# Designing a minibinder against a bacterial response regulator

The surface covered by this binder lay in the C-terminal part of a bacterial response regulator. It comprised a short helix, a neighboring strand, the loops around them and one edge of the terminal helix, with a mixture of nonpolar, polar and charged side chains.

Target sequence: MPQTASKNARAVQRQTARPRIVSVEDDEDVQEVLRTWLSRDYDLVVLPHGEDLIDEVQLLQPDLVMLDIGLPGPDGLLLCQRLRRLSRLATVPILIFSGRQDDEAFLSSVQAGASSFLLKPVTKEELLGRLSELLER

Starting binder, 64 residues: SSDIARRLLQRFVEFFFAYYVSRLRRAAEQSGDAGAVAEELAKISPESVARSYRKLLERVRESQ

Co-folded model of the target and the binder:
Amino acid sequence: MPQTASKNARAVQRQTARPRIVSVEDDEDVQEVLRTWLSRDYDLVVLPHGEDLIDEVQLLQPDLVMLDIGLPGPDGLLLCQRLRRLSRLATVPILIFSGRQDDEAFLSSVQAGASSFLLKPVTKEELLGRLSELLER
Amino acid sequence: SSDIARRLLQRFVEFFFAYYVSRLRRAAEQSGDAGAVAEELAKISPESVARSYRKLLERVRESQ
């Protein structure tokens, strides 16, 4: 007997797969903290440097990108600008996660198209809360 | 066009809020007293916000 479930498939049923976060983070201690705090709730991919970011995000299609703007190598702000030029990632949330709290870092982050800023160090609850807000359900 | 300016203002406002909330939380955690939080809060005034936004507009103009 056919269901008249005009419930069609709207099911805004998301797959149960966890949202994917790509984080560019060169500090191994911070990498471990992120893996410990986030891997239960998120599919976390950590890139130890920014050289591969642009290629990786096109393959991985993350739901959020975390950048430290104090990275060696490609400037995290330049990486942010490049991400915004990719049409499929033009609106993806980009969280600047950094120890810098000067006016230049703030203005450059806004100019580069970042979505939010979180100052290191943080608690697990602060980070999870900000990620949840950016990923908005 | 005005859409670009409107989007820039929206982004500035959202980011400014997130940035300063993060700083206020840090000050509260490190100090535990009202003095440090008050110092961070005093850096948020209509004049300082306007100055920040004008600097942003100038940077955007220079990058075009």

All structures and outcomes here were predicted by computation, and none was verified by experiment. Each trial mutated the running best, initially the starting binder, and was compared with it. Every mutation was in the binder; residues numbered 100 or higher belong to the target.

## The face of binder helix 1

Trial 1 tested S22Q, whose predicted effect was to make binding neither stronger nor weaker. Glutamine offered a longer polar side chain on helix 1, but neither this variant nor the start had a well-defined position on the target. Ser22 stayed.

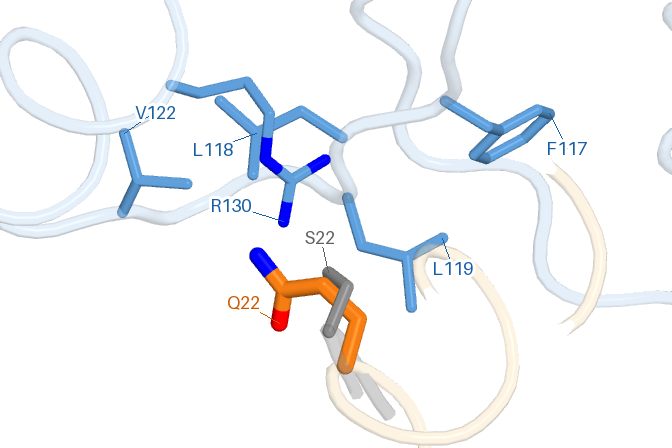
S22Q near target Phe117, Leu118 and Leu119, with the old side chain in gray, the new one in orange and target residues in blue. Here and below, any dashes link polar atoms that lie close in one sampled model; only those that persist from model to model count as bonds in the text.

In trial 2, predicted binding after F12Q and F16Y was worse than that of the running best. Both mutations made helix 1 more polar, but without a reliable model of the complex, no contact could explain the decline.

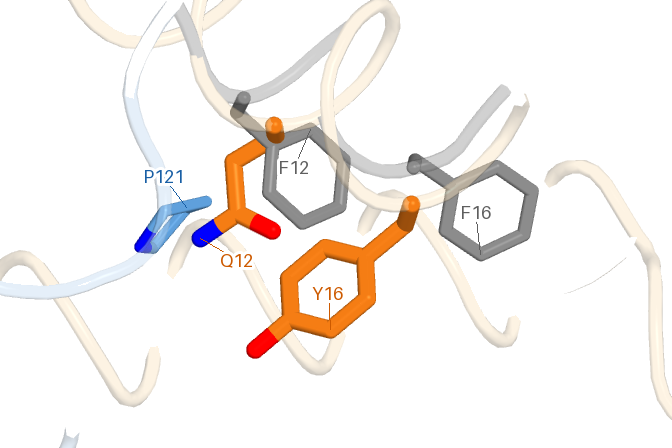
F12Q and F16Y near target Pro121, with the old binder superimposed on the new pose.

For trial 3, calculations indicated that F12W with S22G disfavored complex formation. Tryptophan added bulk and glycine tends to destabilize helices, so either might have been responsible. The binder's placement remained uncertain.

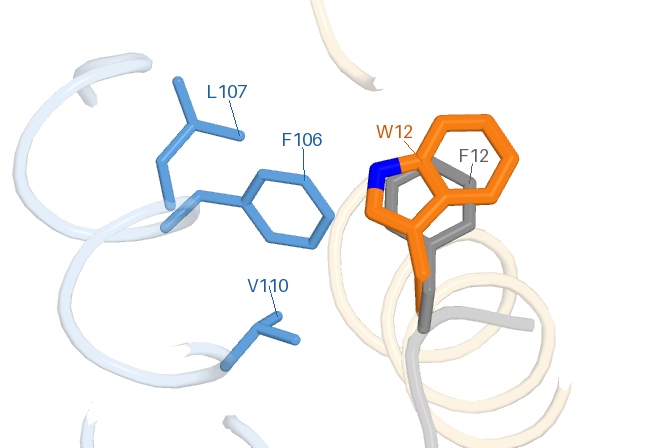
F12W beside target Phe106, Leu107 and Val110.

Trial 4 combined R11D and F12M, and predicted target binding was diminished. The pair reversed a charge and removed an aromatic ring on helix 1, again without a trustworthy interface to interpret.

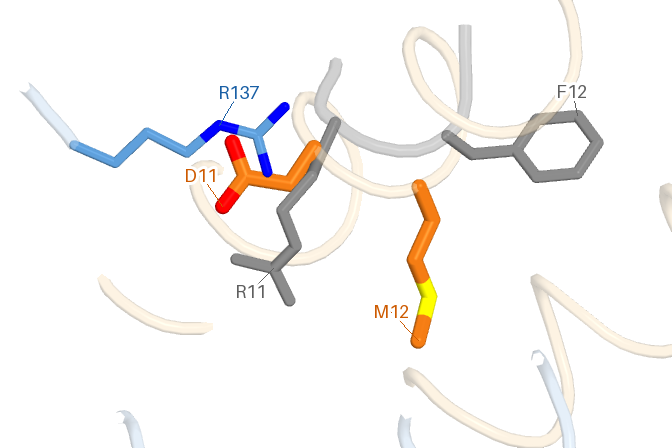
R11D and F12M near target Arg137, with the old binder superimposed on the new pose.

In trial 5, the R11H variant was predicted to perform worse than the running best. Histidine is shorter than arginine and mostly uncharged, but whether that mattered was unclear, since the binder still had no settled position.

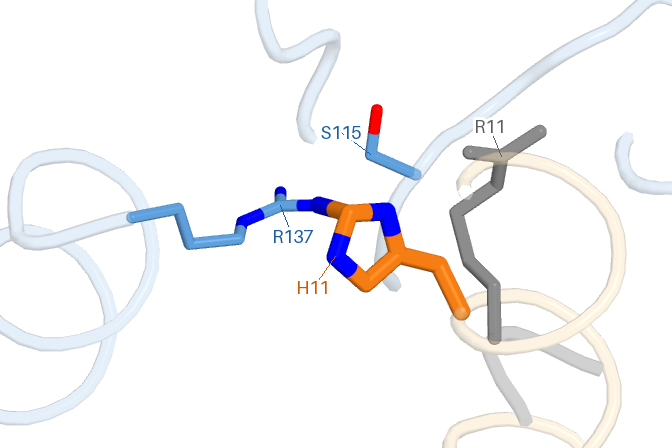
R11H near target Ser115 and Arg137, with the old binder superimposed on the new pose.

The expected effect of F15H and R59M, in trial 6, was weaker binding. They put a polar ring on helix 1 and removed a charge from helix 3. The modelled complex was too uncertain to say why this hurt, and the start remained the running best.

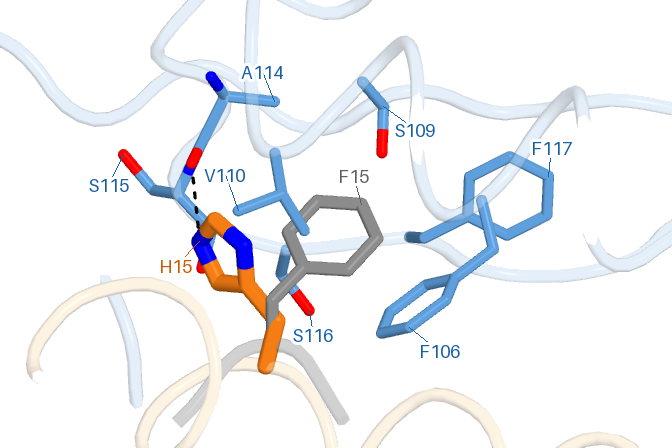
F15H among target Phe106, Val110 and Ala114 to Phe117.

In trial 7, predicted binding after F15M and A18E was far better than that of the running best, and a well-defined complex appeared. Binder Met15 nestled against target Phe106, Ser109, Val110 and Ala114 to Ser116, where a flexible nonpolar chain may have fitted better than a rigid ring.

Binder Glu18 formed salt bridges with target Arg130 and Arg137, which alanine could not do, and hydrogen bonds with Ser116 and the backbone of Phe117. These interactions plausibly outweighed repulsion from nearby target Glu133. Neither mutation was tested alone, so they shared the credit, and both were carried forward.

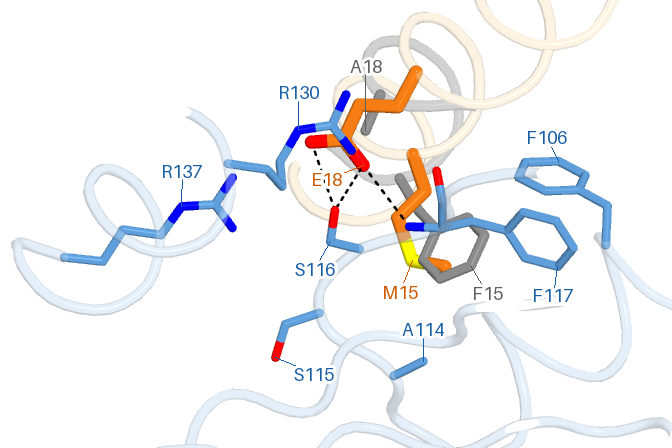
F15M and A18E with target Phe106, Ser116, Phe117, Arg130 and Arg137.

## The target's Gln101 loop and adjacent strand

For trial 8, calculations indicated that R23E strongly disfavored complex formation. Arg23, on binder helix 1, had rested against target Gln101 and formed a salt bridge with Asp103. With glutamate, the binder no longer had a dependable placement, probably because a negative charge now faced the aspartate. Arg23 stayed.

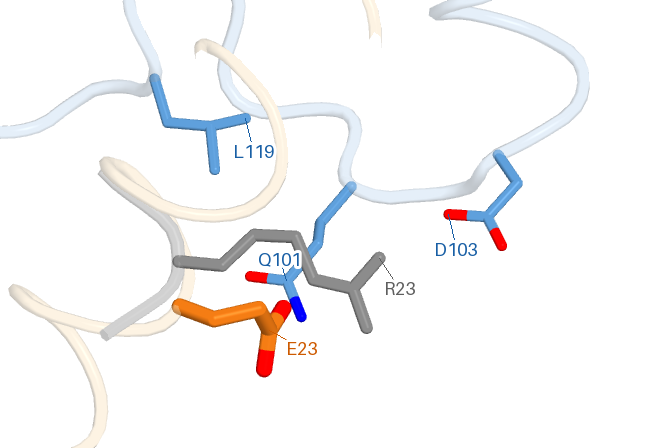
R23E near target Gln101, Asp103 and Leu119, with the variant superimposed on the earlier pose.

Trial 9 paired Y19F with R59K, and predicted target binding was enhanced. On binder helix 1, Tyr19 had hydrogen-bonded to target Asp103 and the Asp102 backbone while touching Phe106, Phe117 and Leu119. Phe19 gave up those bonds and lay against Gln101, Phe106 and Phe117, and binder Arg23 gained a hydrogen bond to the Gln101 backbone.

On helix 3, Lys59 kept the arginine's salt bridge with target Glu104 and its backbone hydrogen bond to Gln111, but traded other hydrogen bonds to Ser108 and Gln111 for packing. The net loss of hydrogen bonds showed that having more was not necessarily better. Both mutations were kept, although their contributions could not be separated.

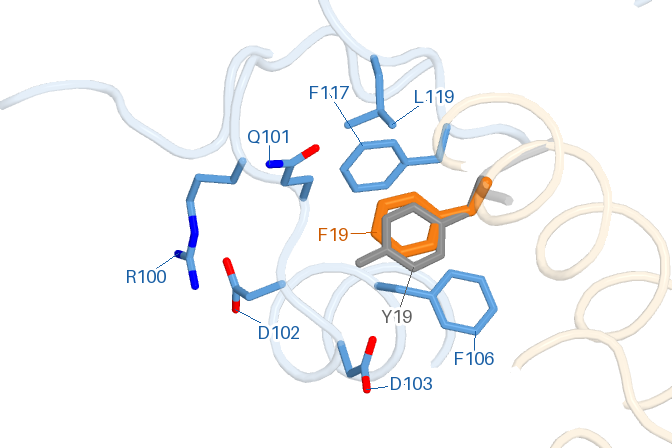
Y19F with target Gln101, Asp102, Asp103, Phe106, Phe117 and Leu119.

In trial 10, the R26K variant was predicted to perform on par with the running best. Arg26, farther along binder helix 1, had hydrogen-bonded to target Gln101 and the Lys120 backbone. Lysine bonded to the Pro121 backbone instead and still touched Leu119, apparently an even exchange. Arg26 was retained.

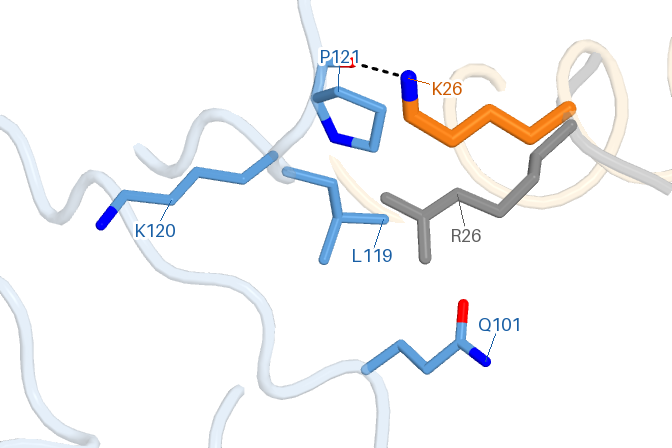
R26K with target Gln101, Leu119, Lys120 and Pro121.

Trial 11 returned to S22Q, and its predicted effect was stronger binding. Binder Ser22 had only leaned on target Leu119. The longer glutamine packed against both Leu118 and Leu119 and hydrogen-bonded to the backbone of Phe117 and Leu119. An amide can both donate and accept hydrogen bonds, which suits an exposed strand edge.

Gln22 joined the running best. The same mutation had been neutral in trial 1, suggesting that it helped only once the rest of the binder held it beside the strand.

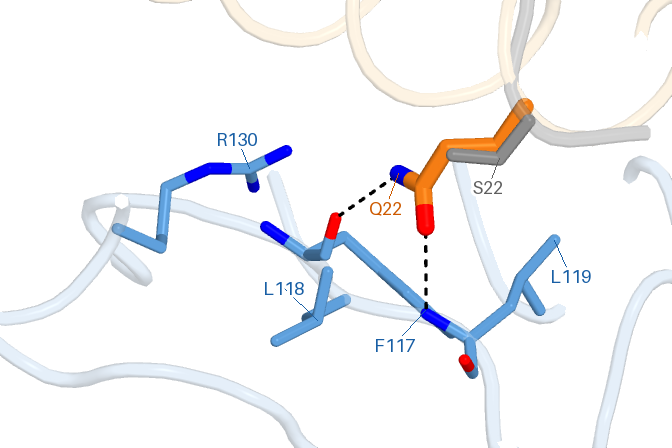
S22Q with target Phe117, Leu118, Leu119 and Arg130.

## The target's short helix and the interface rim

In trial 12, predicted binding after L56I was far worse than that of the running best. Leu56, on binder helix 3, had packed against target Val110 and Gln111, whereas isoleucine touched Leu107 and Val110. Binder Lys59 also lost its contact with Ser108 and its backbone hydrogen bond to Gln111. Isoleucine branches closer to the backbone, and that shape may have disturbed the fit between the helices. Leu56 stayed.

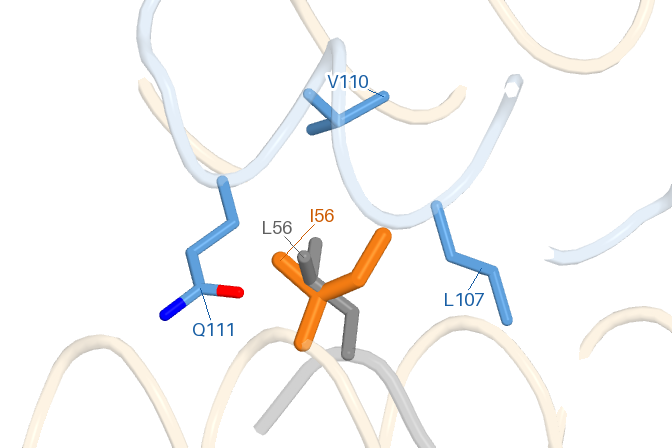
L56I against target Leu107, Val110 and Gln111.

For trial 13, calculations indicated that F16Y with S52K disfavored complex formation. On binder helix 1, Tyr16 touched target Phe106 just as phenylalanine had. On helix 3, Ser52 had only grazed Phe106 and Leu107, while Lys52 reached Asp103 without forming a salt bridge. Binder Arg11 lost its hydrogen bond to the target Ala114 backbone. The larger side chains may have nudged the binder, but neither could be singled out, and both were dropped.

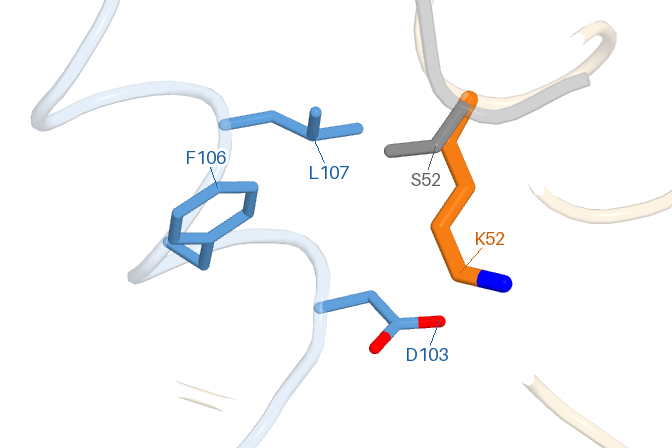
S52K near target Asp103, Phe106 and Leu107.

Trial 14 retested R26K, and predicted target binding was preserved. Binder Arg26 now hydrogen-bonded to the backbone of target Leu119, Lys120 and Pro121. Lysine kept only the Pro121 bond and the packing on Leu119. As in trial 10, either long, positive side chain seemed adequate, and Arg26 remained.

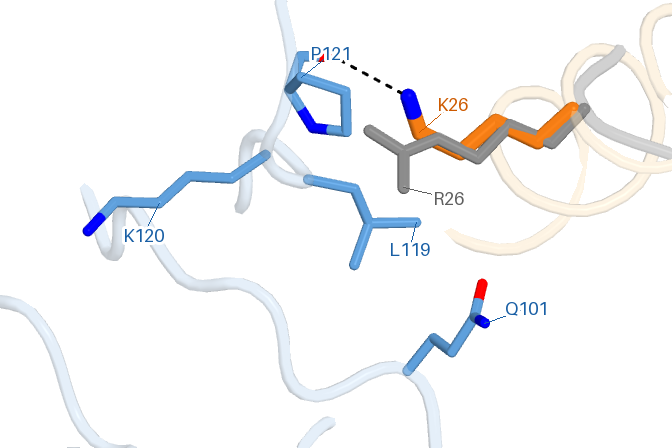
R26K beside target Gln101 and Leu119 to Pro121.

In trial 15, the variant with F19Y and R23K was predicted to perform far worse than the running best. Binder Tyr19 hydrogen-bonded to target Asp103 and the backbone of Gln101 to Asp103, but lacked phenylalanine's packing on Gln101 and Leu119. Lys23 kept the Asp103 salt bridge while losing arginine's packing and backbone bond at Gln101.

Elsewhere, binder Lys59 gained a hydrogen bond to target Ser108, but Phe12 lost contact with Phe106, and Glu18 lost its Ser116 packing and Phe117 backbone bond. The new polar contacts may have come at the expense of helix 1's overall fit. The cost could not be assigned to either mutation, and neither was kept.

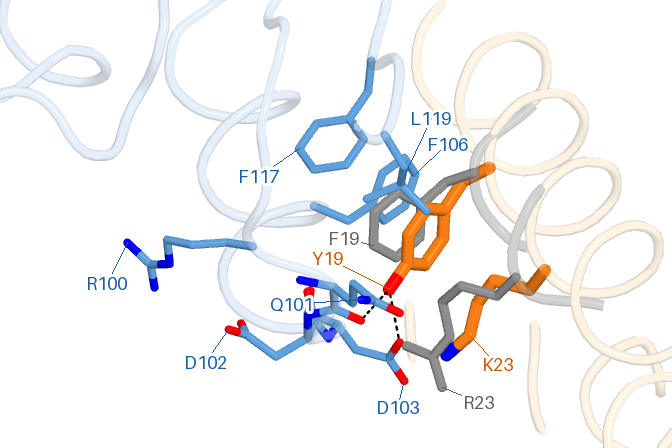
F19Y and R23K with target Gln101 to Asp103, Phe106, Phe117 and Leu119.

The expected effect of S63A, in trial 16, was to leave binding neither stronger nor weaker. At the end of binder helix 3, serine and alanine both merely brushed target Gln111, so the hydroxyl apparently contributed little. Ser63 stayed.

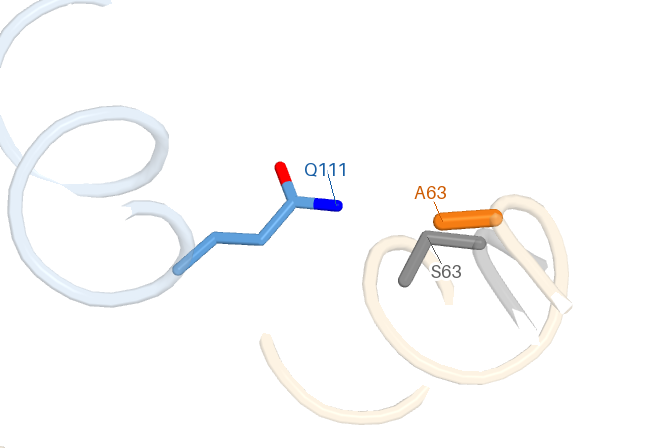
S63A near target Gln111.

In trial 17, predicted binding after E14V and L56K was far worse than that of the running best, and the complex became ill-defined. Glu14, on binder helix 1, had made only marginal contact with target Arg137, whereas Leu56 had sat against Val110 and Gln111. Placing a charge against valine was a plausible cause, consistent with this position's sensitivity in trial 12, but E14V could also have contributed. Both were discarded.

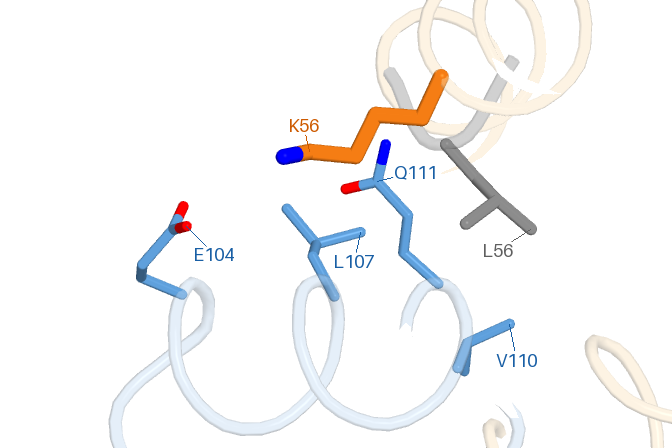
L56K near target Glu104, Leu107, Val110 and Gln111.

For trial 18, calculations indicated that R25S was neutral toward complex formation. Neither side chain made lasting contact with the target from this position on binder helix 1, which probably explained the tolerance. Arg25 stayed.

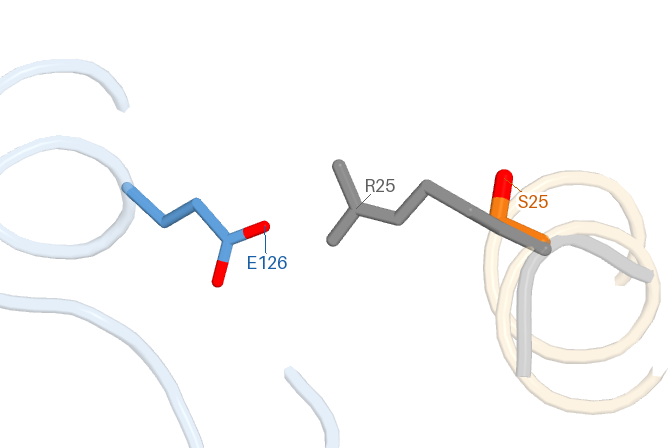
R25S near target Glu126.

Trial 19 introduced R23F, and predicted target binding was greatly diminished. Phenylalanine still touched target Gln101, but could not replace arginine's bond to that residue's backbone or its salt bridge with Asp103. Binder Tyr20 also lost its hydrogen bond to Asp103 and its packing on Phe106, and Arg11 lost its bond to the Ala114 backbone. As with R23E, removing this arginine seemed to unsettle the wider interface, so it was retained.

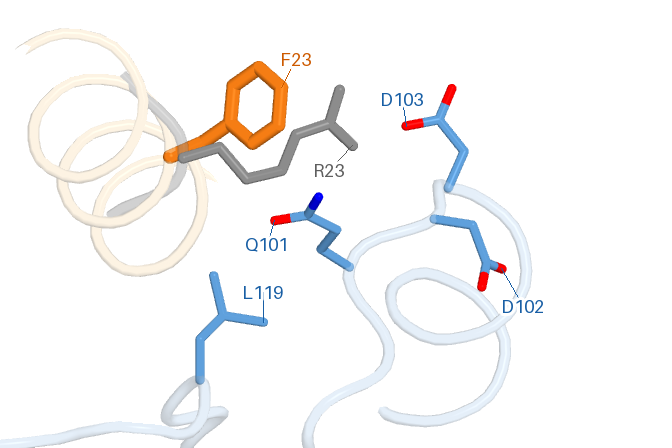
R23F with target Gln101, Asp102, Asp103 and Leu119.

## The interface as a whole

The best design overall was the one from trial 11, carrying F15M, A18E, Y19F, S22Q and R59K. It had a confidently modelled interface and was predicted to bind far better than the start.

Final binder: SSDIARRLLQRFVEMFFEFYVQRLRRAAEQSGDAGAVAEELAKISPESVARSYRKLLEKVRESQ

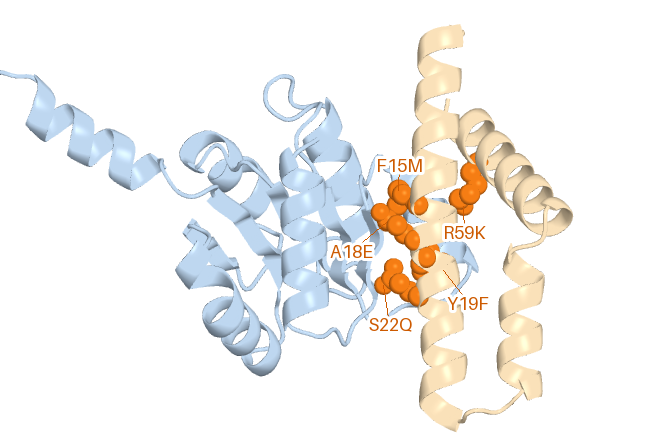
The whole final complex, with the target in pale blue, the binder in pale orange and side chains that differ from the start as orange spheres.

The predictions favored a nonpolar center over target Phe106, Val110 and Phe117. Binder helix 1 supplied it through methionine at 15 and aromatic rings at 12, 16, 19 and 20, with phenylalanine at 19 in the better designs. Helix 3 added Leu56 against target Val110 and Gln111, where even isoleucine was a poor substitute.

Around that center, the predictions favored polar side chains matched to specific partners. Binder Glu18 met target Arg130 and Ser116, Gln22 reached the strand backbone, and Arg23 engaged both Gln101 and Asp103. Binder Lys59 paired with Glu104, Arg11 bonded to the backbone of Val110 and Ala114, and either arginine or lysine served at 26. The support for residues 15, 18, 19 and 59 came from paired mutations, while binder positions 25 and 63 tolerated the changes tried.

The predictions argued against an acidic or aromatic residue at binder position 23, against changing the shape of Leu56, and against gaining hydrogen bonds at the expense of the surrounding fit.